Mutations in a minibinder against a cupin domain protein

The surface covered by the binder took in a proline-rich loop, a short helix, a strand leading into two adjacent histidines, and an arginine near the C-terminus. It belonged to an (S)-ureidoglycine aminohydrolase cupin domain-containing protein from Pseudomonadota, which the 65-residue minibinder faced with its second and third helices. All structures and binding outcomes described here were computed, not measured.

Target sequence: MRYHSSQPADDSVVPIQQAAQREPSGTPPAHLLLTPAPVCRNFTDYRSVDGAFTCGTWDSTPYHRSAMFYHHYELMYLLDGSVTFIDEIGRTETFVRGDIFLVEQSAQCSWESREDVAKVYAIYRPA

Starting binder sequence: STEAKVRQIAEDVLRELKEAGVTNASSSAIDEHLYSAAQEEFPDESPARIFELFEMAWKVVDELQ

Predicted starting complex, target first:
Amino acid sequence: MRYHSSQPADDSVVPIQQAAQREPSGTPPAHLLLTPAPVCRNFTDYRSVDGAFTCGTWDSTPYHRSAMFYHHYELMYLLDGSVTFIDEIGRTETFVRGDIFLVEQSAQCSWESREDVAKVYAIYRPA
Amino acid sequence: STEAKVRQIAEDVLRELKEAGVTNASSSAIDEHLYSAAQEEFPDESPARIFELFEMAWKVVDELQ
Repeated sequence: MRYHSSQPADDSVVPIQQAAQREPSGTPPAHLLLTPAPVCRNFTDYRSVDGAFTCGTWDSTPYHRSAMFYHHYELMYLLDGSVTFIDEIGRTETFVRGDIFLVEQSAQCSWESREDVAKVYAIYRPA
Repeated sequence: STEAKVRQIAEDVLRELKEAGVTNASSSAIDEHLYSAAQEEFPDESPARIFELFEMAWKVVDELQ
């Protein structure tokens, strides 16, 4: 586990900087997009040395991405906006600002946001 | 072979992201591109098989990084 600290310590707690200036990040490939391409931004507050664990914040303009598989576990806390997931058997879940949820590794689901969305995320990607 | 195609997918995705200037590709961005490429390269395969191929491609990505 990697620590973020401004001074020496036996232990440290890494803050998630929700107001951090996020930078442009990758967007879904055209093949998966059902709507025009979004503008996505990301700020990583922590990345483990082996890359298996990351957390930070992300935001995006509206978009609808068809179903795909998640290679990782992703815990999401919505800071703003809303998102709807539809899984492989048609179950639909809509989450809004303040909701916290987990997308399990190997989940197959779509993503639809009809407004700007922002989240705190924590990603665990087993090797 | 399937393994050769999977390796090509992983190499192409990483190359394309680098060429597009994505210097901070998240795991989610790689997910999207690998899955899309797997569907395009293996269009007749079942969803379960596409998942297997996608995961194989991720192992190659881990080797290349």

Each trial mutated the parent, meaning the best design up to that point, and was judged against it.

Trial 1 combined F51V and E55D in helix 3, and the variant was expected to bind about as well as the parent. The phenylalanine had rested against target F69 and S106, whereas valine reached only F69. Aspartate kept the glutamate's hydrogen bond and packing with target H71, while binder Y35 lost touch with target L32. The shorter side chains apparently preserved enough of the interface, but neither was carried forward.

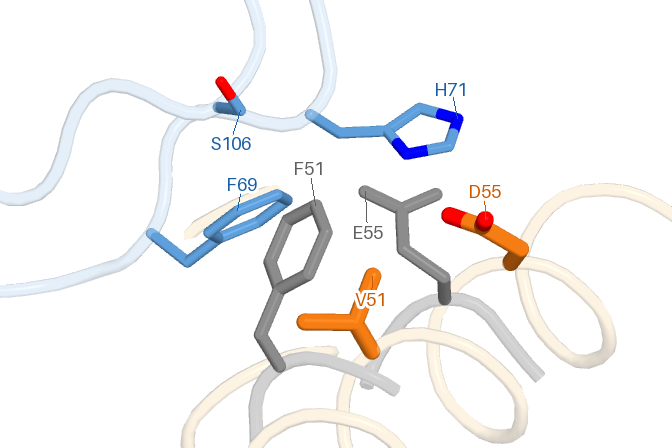
F51V and E55D beside target F69, H71 and S106, with old side chains in gray, new ones in orange and target residues in blue. In every panel, a dashed line is a polar contact in that particular model; only those that persist from model to model count as bonds in the text.

In trial 2, Q39I in helix 2 left predicted binding essentially unchanged. Glutamine and isoleucine both lay against target H31, which suggested that this contact did not need an amide. The parent kept its glutamine.

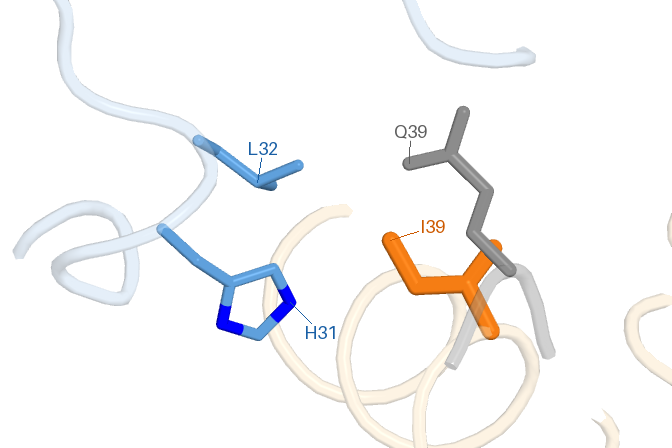
Q39I with target H31 and L32.

Trial 3, E32R in helix 2, was expected to give a weaker binder. The glutamate had formed a salt bridge with target R65 while fitting against that residue and target P28, L32 and M68. The variant could not be placed reliably on the target, but a likely cause was the exchange of an attractive ion pair for two neighboring positive charges.

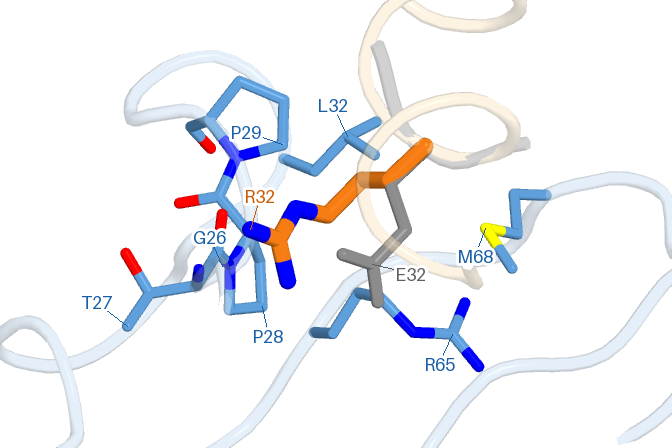
E32R laid onto the parent's pose, near target P28, L32, R65 and M68.

Trial 4 paired S28Q with Y35R, both in helix 2, and a weaker binder was expected. The serine had only grazed target M68, H72, E74 and I123, while the tyrosine sat against target L32, M68 and F69. No dependable model of the new complex emerged. Arginine plausibly suited that nonpolar patch less well than an aromatic ring, although the effects of the two mutations could not be separated.

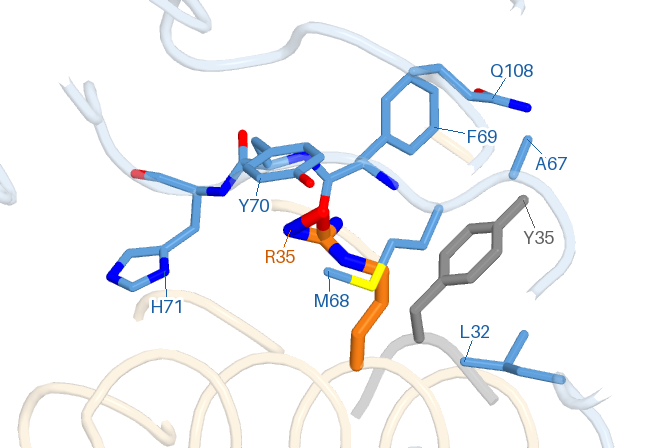
Y35R among target L32, M68, F69 and H71.

Trial 5 introduced E32L, which was expected to be a weaker binder than the parent. Leucine could in principle pack with the proline, leucine and methionine of the target here, but it could not form the salt bridge to target R65. Its actual placement was uncertain. Taken with E32R, the result suggested that the negative charge itself mattered.

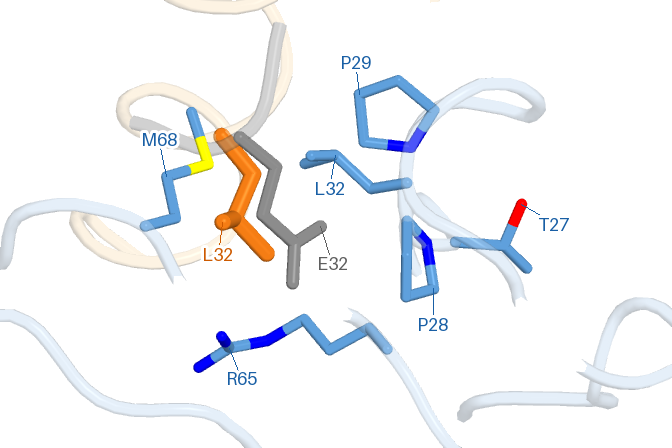
E32L on the binder, facing the target's P28, L32, R65 and M68.

With W58H in helix 3, trial 6 yielded a design expected to bind more weakly. The tryptophan had spanned target H71 and R125, offering a broad ring of the kind that packs well with both imidazole and guanidinium groups. Histidine may have been too small to serve both, though the variant's contacts could not be established.

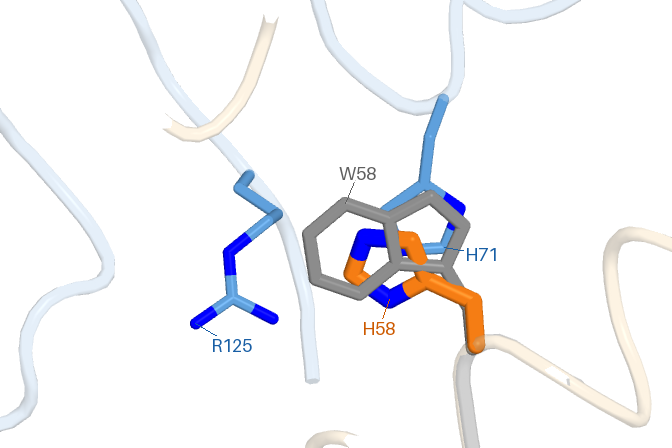
W58H superimposed on the parent's pose, with target H71 and R125.

Trial 7 made S36D in helix 2, and the design was expected to be neither a stronger nor a weaker binder. Like serine, aspartate touched target P29 and L32 and hydrogen-bonded to target H31. It also packed against that histidine, while binder F54 lost its contact with target F69. The position seemed to tolerate a small acid without profiting from it, and serine stayed.

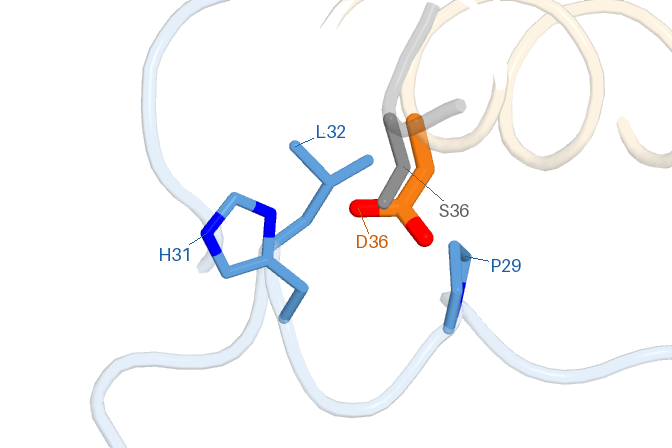
S36D next to target P29, H31 and L32.

Trial 8 placed D31L in helix 2, with a weaker binder expected. The aspartate had lain against target H71 and made hydrogen bonds to its backbone and to target H72. Leucine has a similar branched shape but no polar side-chain atoms, so the loss of those bonds was a reasonable explanation. The modelled complex was too uncertain to confirm it.

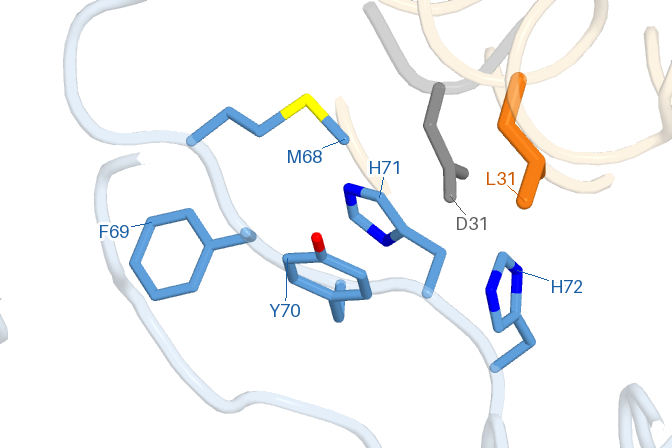
D31L beside target Y70, H71 and H72.

The variant in trial 9, D62F near the end of helix 3, was expected to be a weaker binder. The aspartate had made a salt bridge with target R125. An aromatic ring can stack on arginine, but no trustworthy arrangement was found for this variant, and the ring apparently did not make up for the missing charge.

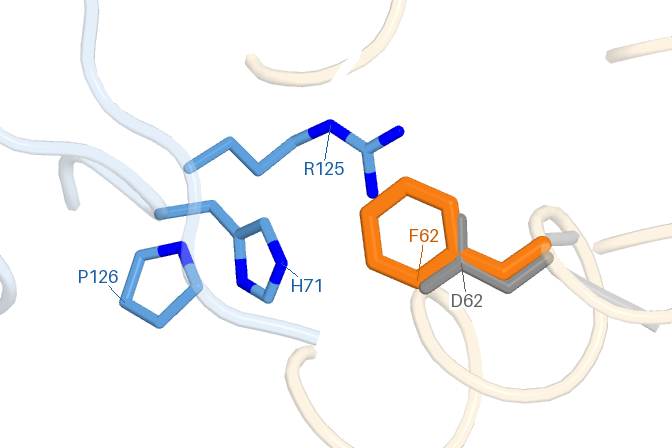
D62F laid onto the parent's pose, near target H71, R125 and P126.

Trial 10 brought in S28Y, and expected binding stayed level with the parent. Where serine had scarcely reached the target, tyrosine hydrogen-bonded to target R65 and leaned on target M68 and Y70. There was evidently room for a large side chain, but the contacts did not explain why filling it brought no gain. The mutation was not kept.

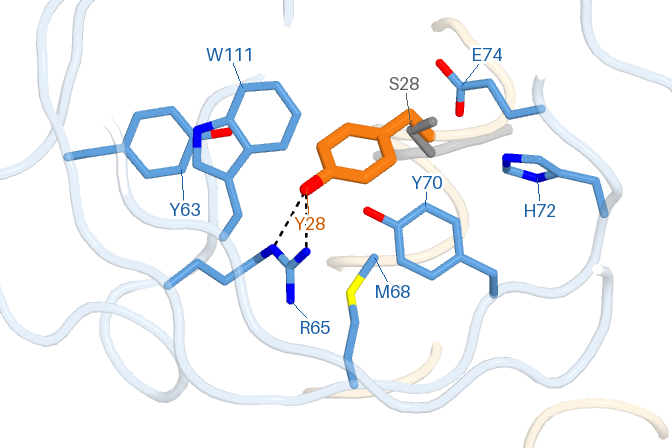
S28Y among target R65, M68, Y70 and H72.

In trial 11, D31Q was expected to make the binder weaker. Glutamine can still form hydrogen bonds, but it is neutral and longer than aspartate, and the variant had no well-defined position on the target. Since leucine had also fared poorly, the bonds to target H71 and H72 probably depended on aspartate's short reach, its charge, or both.

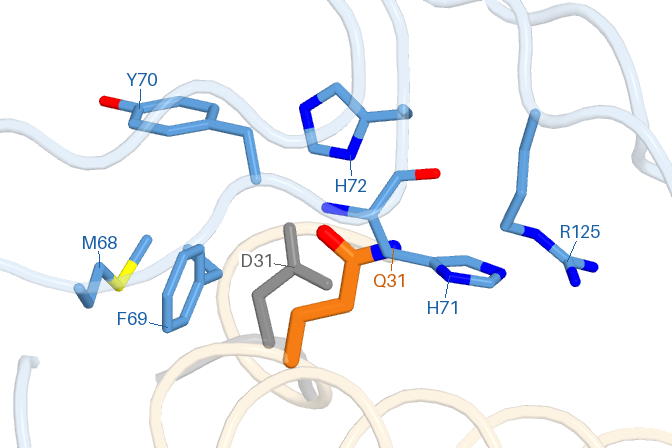
D31Q overlaid on the parent's pose, with target Y70, H71, H72 and R125.

Trial 12 substituted W58E, and the expectation was a weaker binder. Glutamate might have paired with target R125, but the modelling gave no reliable complex in which to see this. As with histidine, the likely cost was the large ring surface that had covered target H71 and R125.

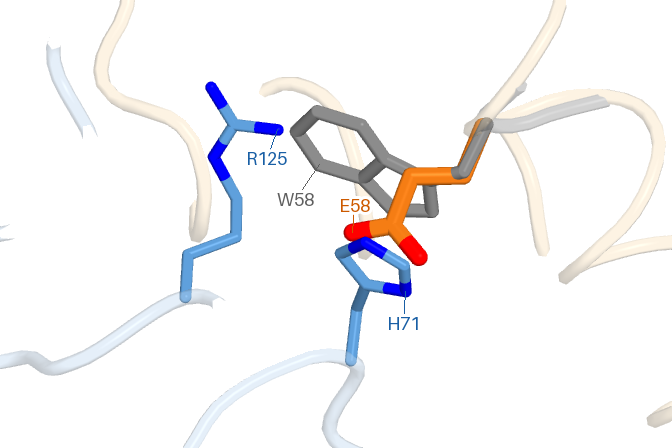
W58E placed on the parent's pose, beside target H71 and R125.

Trial 13 joined Q39N in helix 2 with W58P in helix 3, giving what was expected to be a weaker binder. The glutamine had touched target H31 and the tryptophan target H71 and R125; the new contacts could not be assigned. Proline both removes the indole and tends to disrupt a helix, making it the likelier cause, but Q39N was never tested alone.

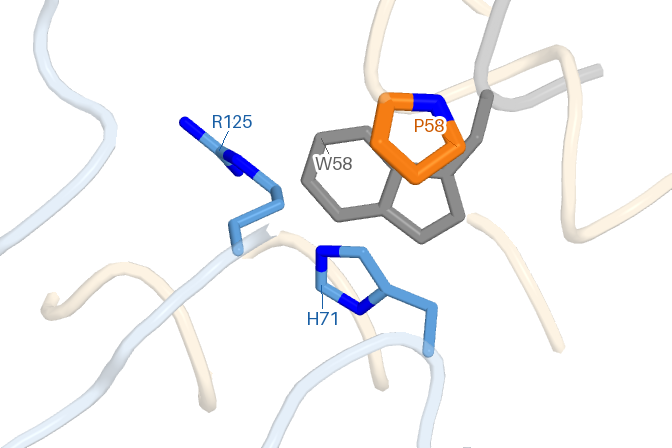
W58P with target H71 and R125.

Trial 14 put S27I at the start of helix 2, and this design was expected to be a stronger binder. Serine had only brushed target H72 and R125, whereas isoleucine packed against both and against target I123. Next door, binder S26 gained a backbone-to-backbone hydrogen bond with target S25 and a contact with target N42. The hydrogen bond to target H31 passed from binder S36 to Q39. The larger nonpolar side chain probably filled unused space and helped seat the preceding loop. This variant became the parent.

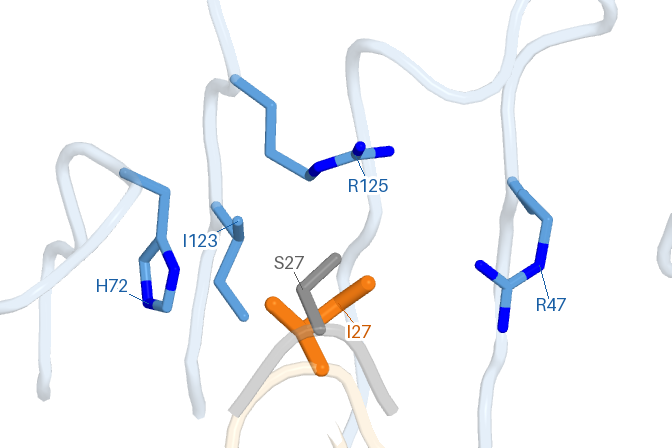
S27I near target R47, H72, I123 and R125.

Trial 15 added Q39V in helix 2 and F54V in helix 3, and together they were expected to make a stronger binder. Position 39 gave up its hydrogen bond to target H31 and kept no steady contact. At position 54, valine still touched target H71 but no longer reached target F69. Binder D31 traded its hydrogen bond to target H72 for packing and hydrogen bonds with target H71, including its backbone. Binder I27 lost contact with target R125, as did binder S36 with target H31. A closer fit around the target's H71 may have outweighed these losses, but neither valine could be credited alone. Both were carried forward.

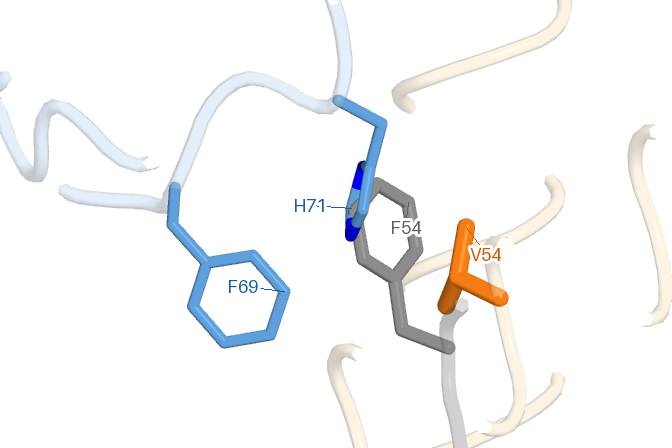
F54V beside target F69 and H71.

In trial 16, E55L in helix 3 produced a design expected to be a far stronger binder. In this parent the glutamate made only glancing contact with target H71 and Q105, while leucine packed against H71. Replacing a poorly paired carboxylate with a nonpolar, helix-friendly side chain may have lowered the cost of excluding water, although the contact change alone hardly explained so large a gain. The leucine became part of the parent.

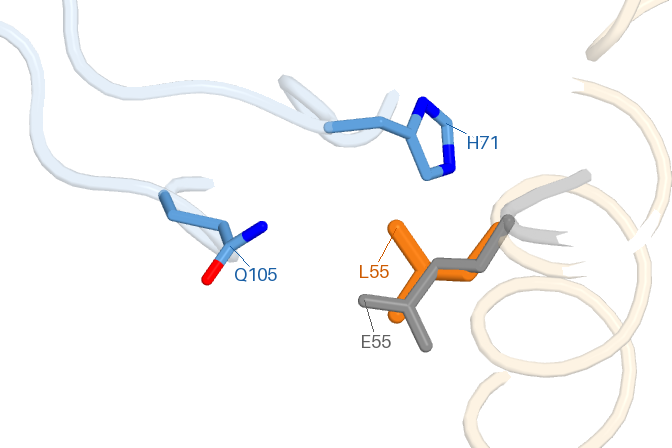
E55L with target H71 and Q105.

Trial 17 introduced A29P early in helix 2, and the result was expected to be a weaker binder. Proline touched target G26 just as alanine had. However, binder S26 lost its backbone hydrogen bond to target S25 and its contact with target N42, and binder I27 exchanged target T54 for R125. The rigid ring probably shifted the start of the helix and the adjoining loop. Alanine was retained.

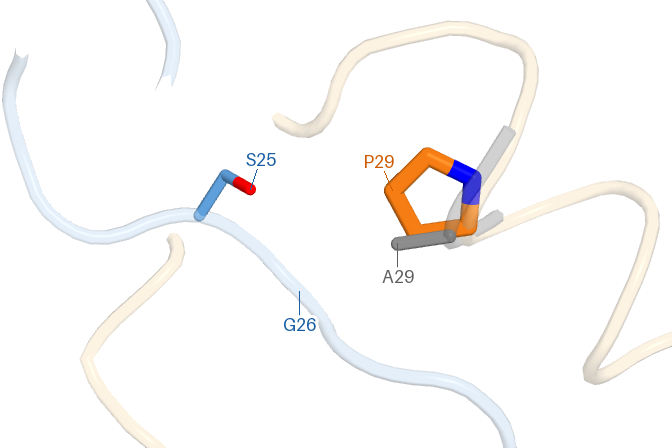
A29P next to target S25 and G26.

The best design overall came from trial 16 and carried S27I, Q39V, F54V and E55L. It was expected to be a far stronger binder than the starting design, and its interface was modelled with confidence.

Final binder sequence: STEAKVRQIAEDVLRELKEAGVTNASISAIDEHLYSAAVEEFPDESPARIFELVLMAWKVVDELQ

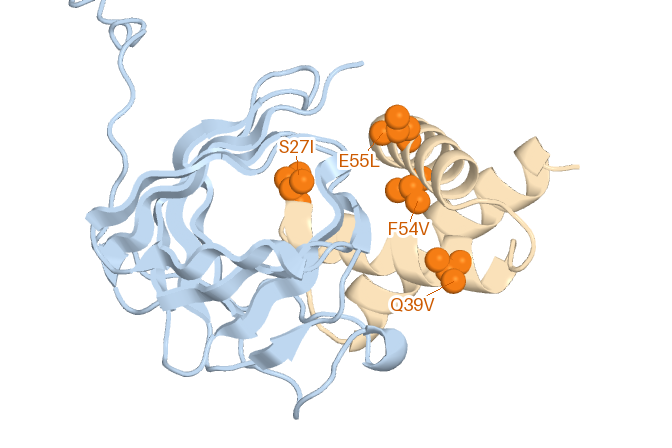
The whole final complex, with the target in pale blue, the binder in pale orange and the side chains that differ from the start as orange spheres.

Against this target, the predictions favored three acids on the binder: D31 at the target's H71 and H72, E32 at its R65, and D62 at its R125. They also favored tryptophan at binder position 58, beside target R125, and, less certainly, tyrosine at 35, against target L32 and M68. Nonpolar side chains did better at two places where polar ones had made little contact: isoleucine at 27, against target T54 and I123, and above all leucine at 55, against target H71. Valines at 39 and 54 were favored as a pair.

Binder positions 28, 36 and 39 each tolerated a single substitution, and added contacts at 28 and 36 did not improve predicted binding. The changes to avoid, on these predictions, were removing any of the three acids, reversing the charge at 32, shrinking the tryptophan, and putting proline at 29, where alanine left the neighboring loop bonded to the target's backbone.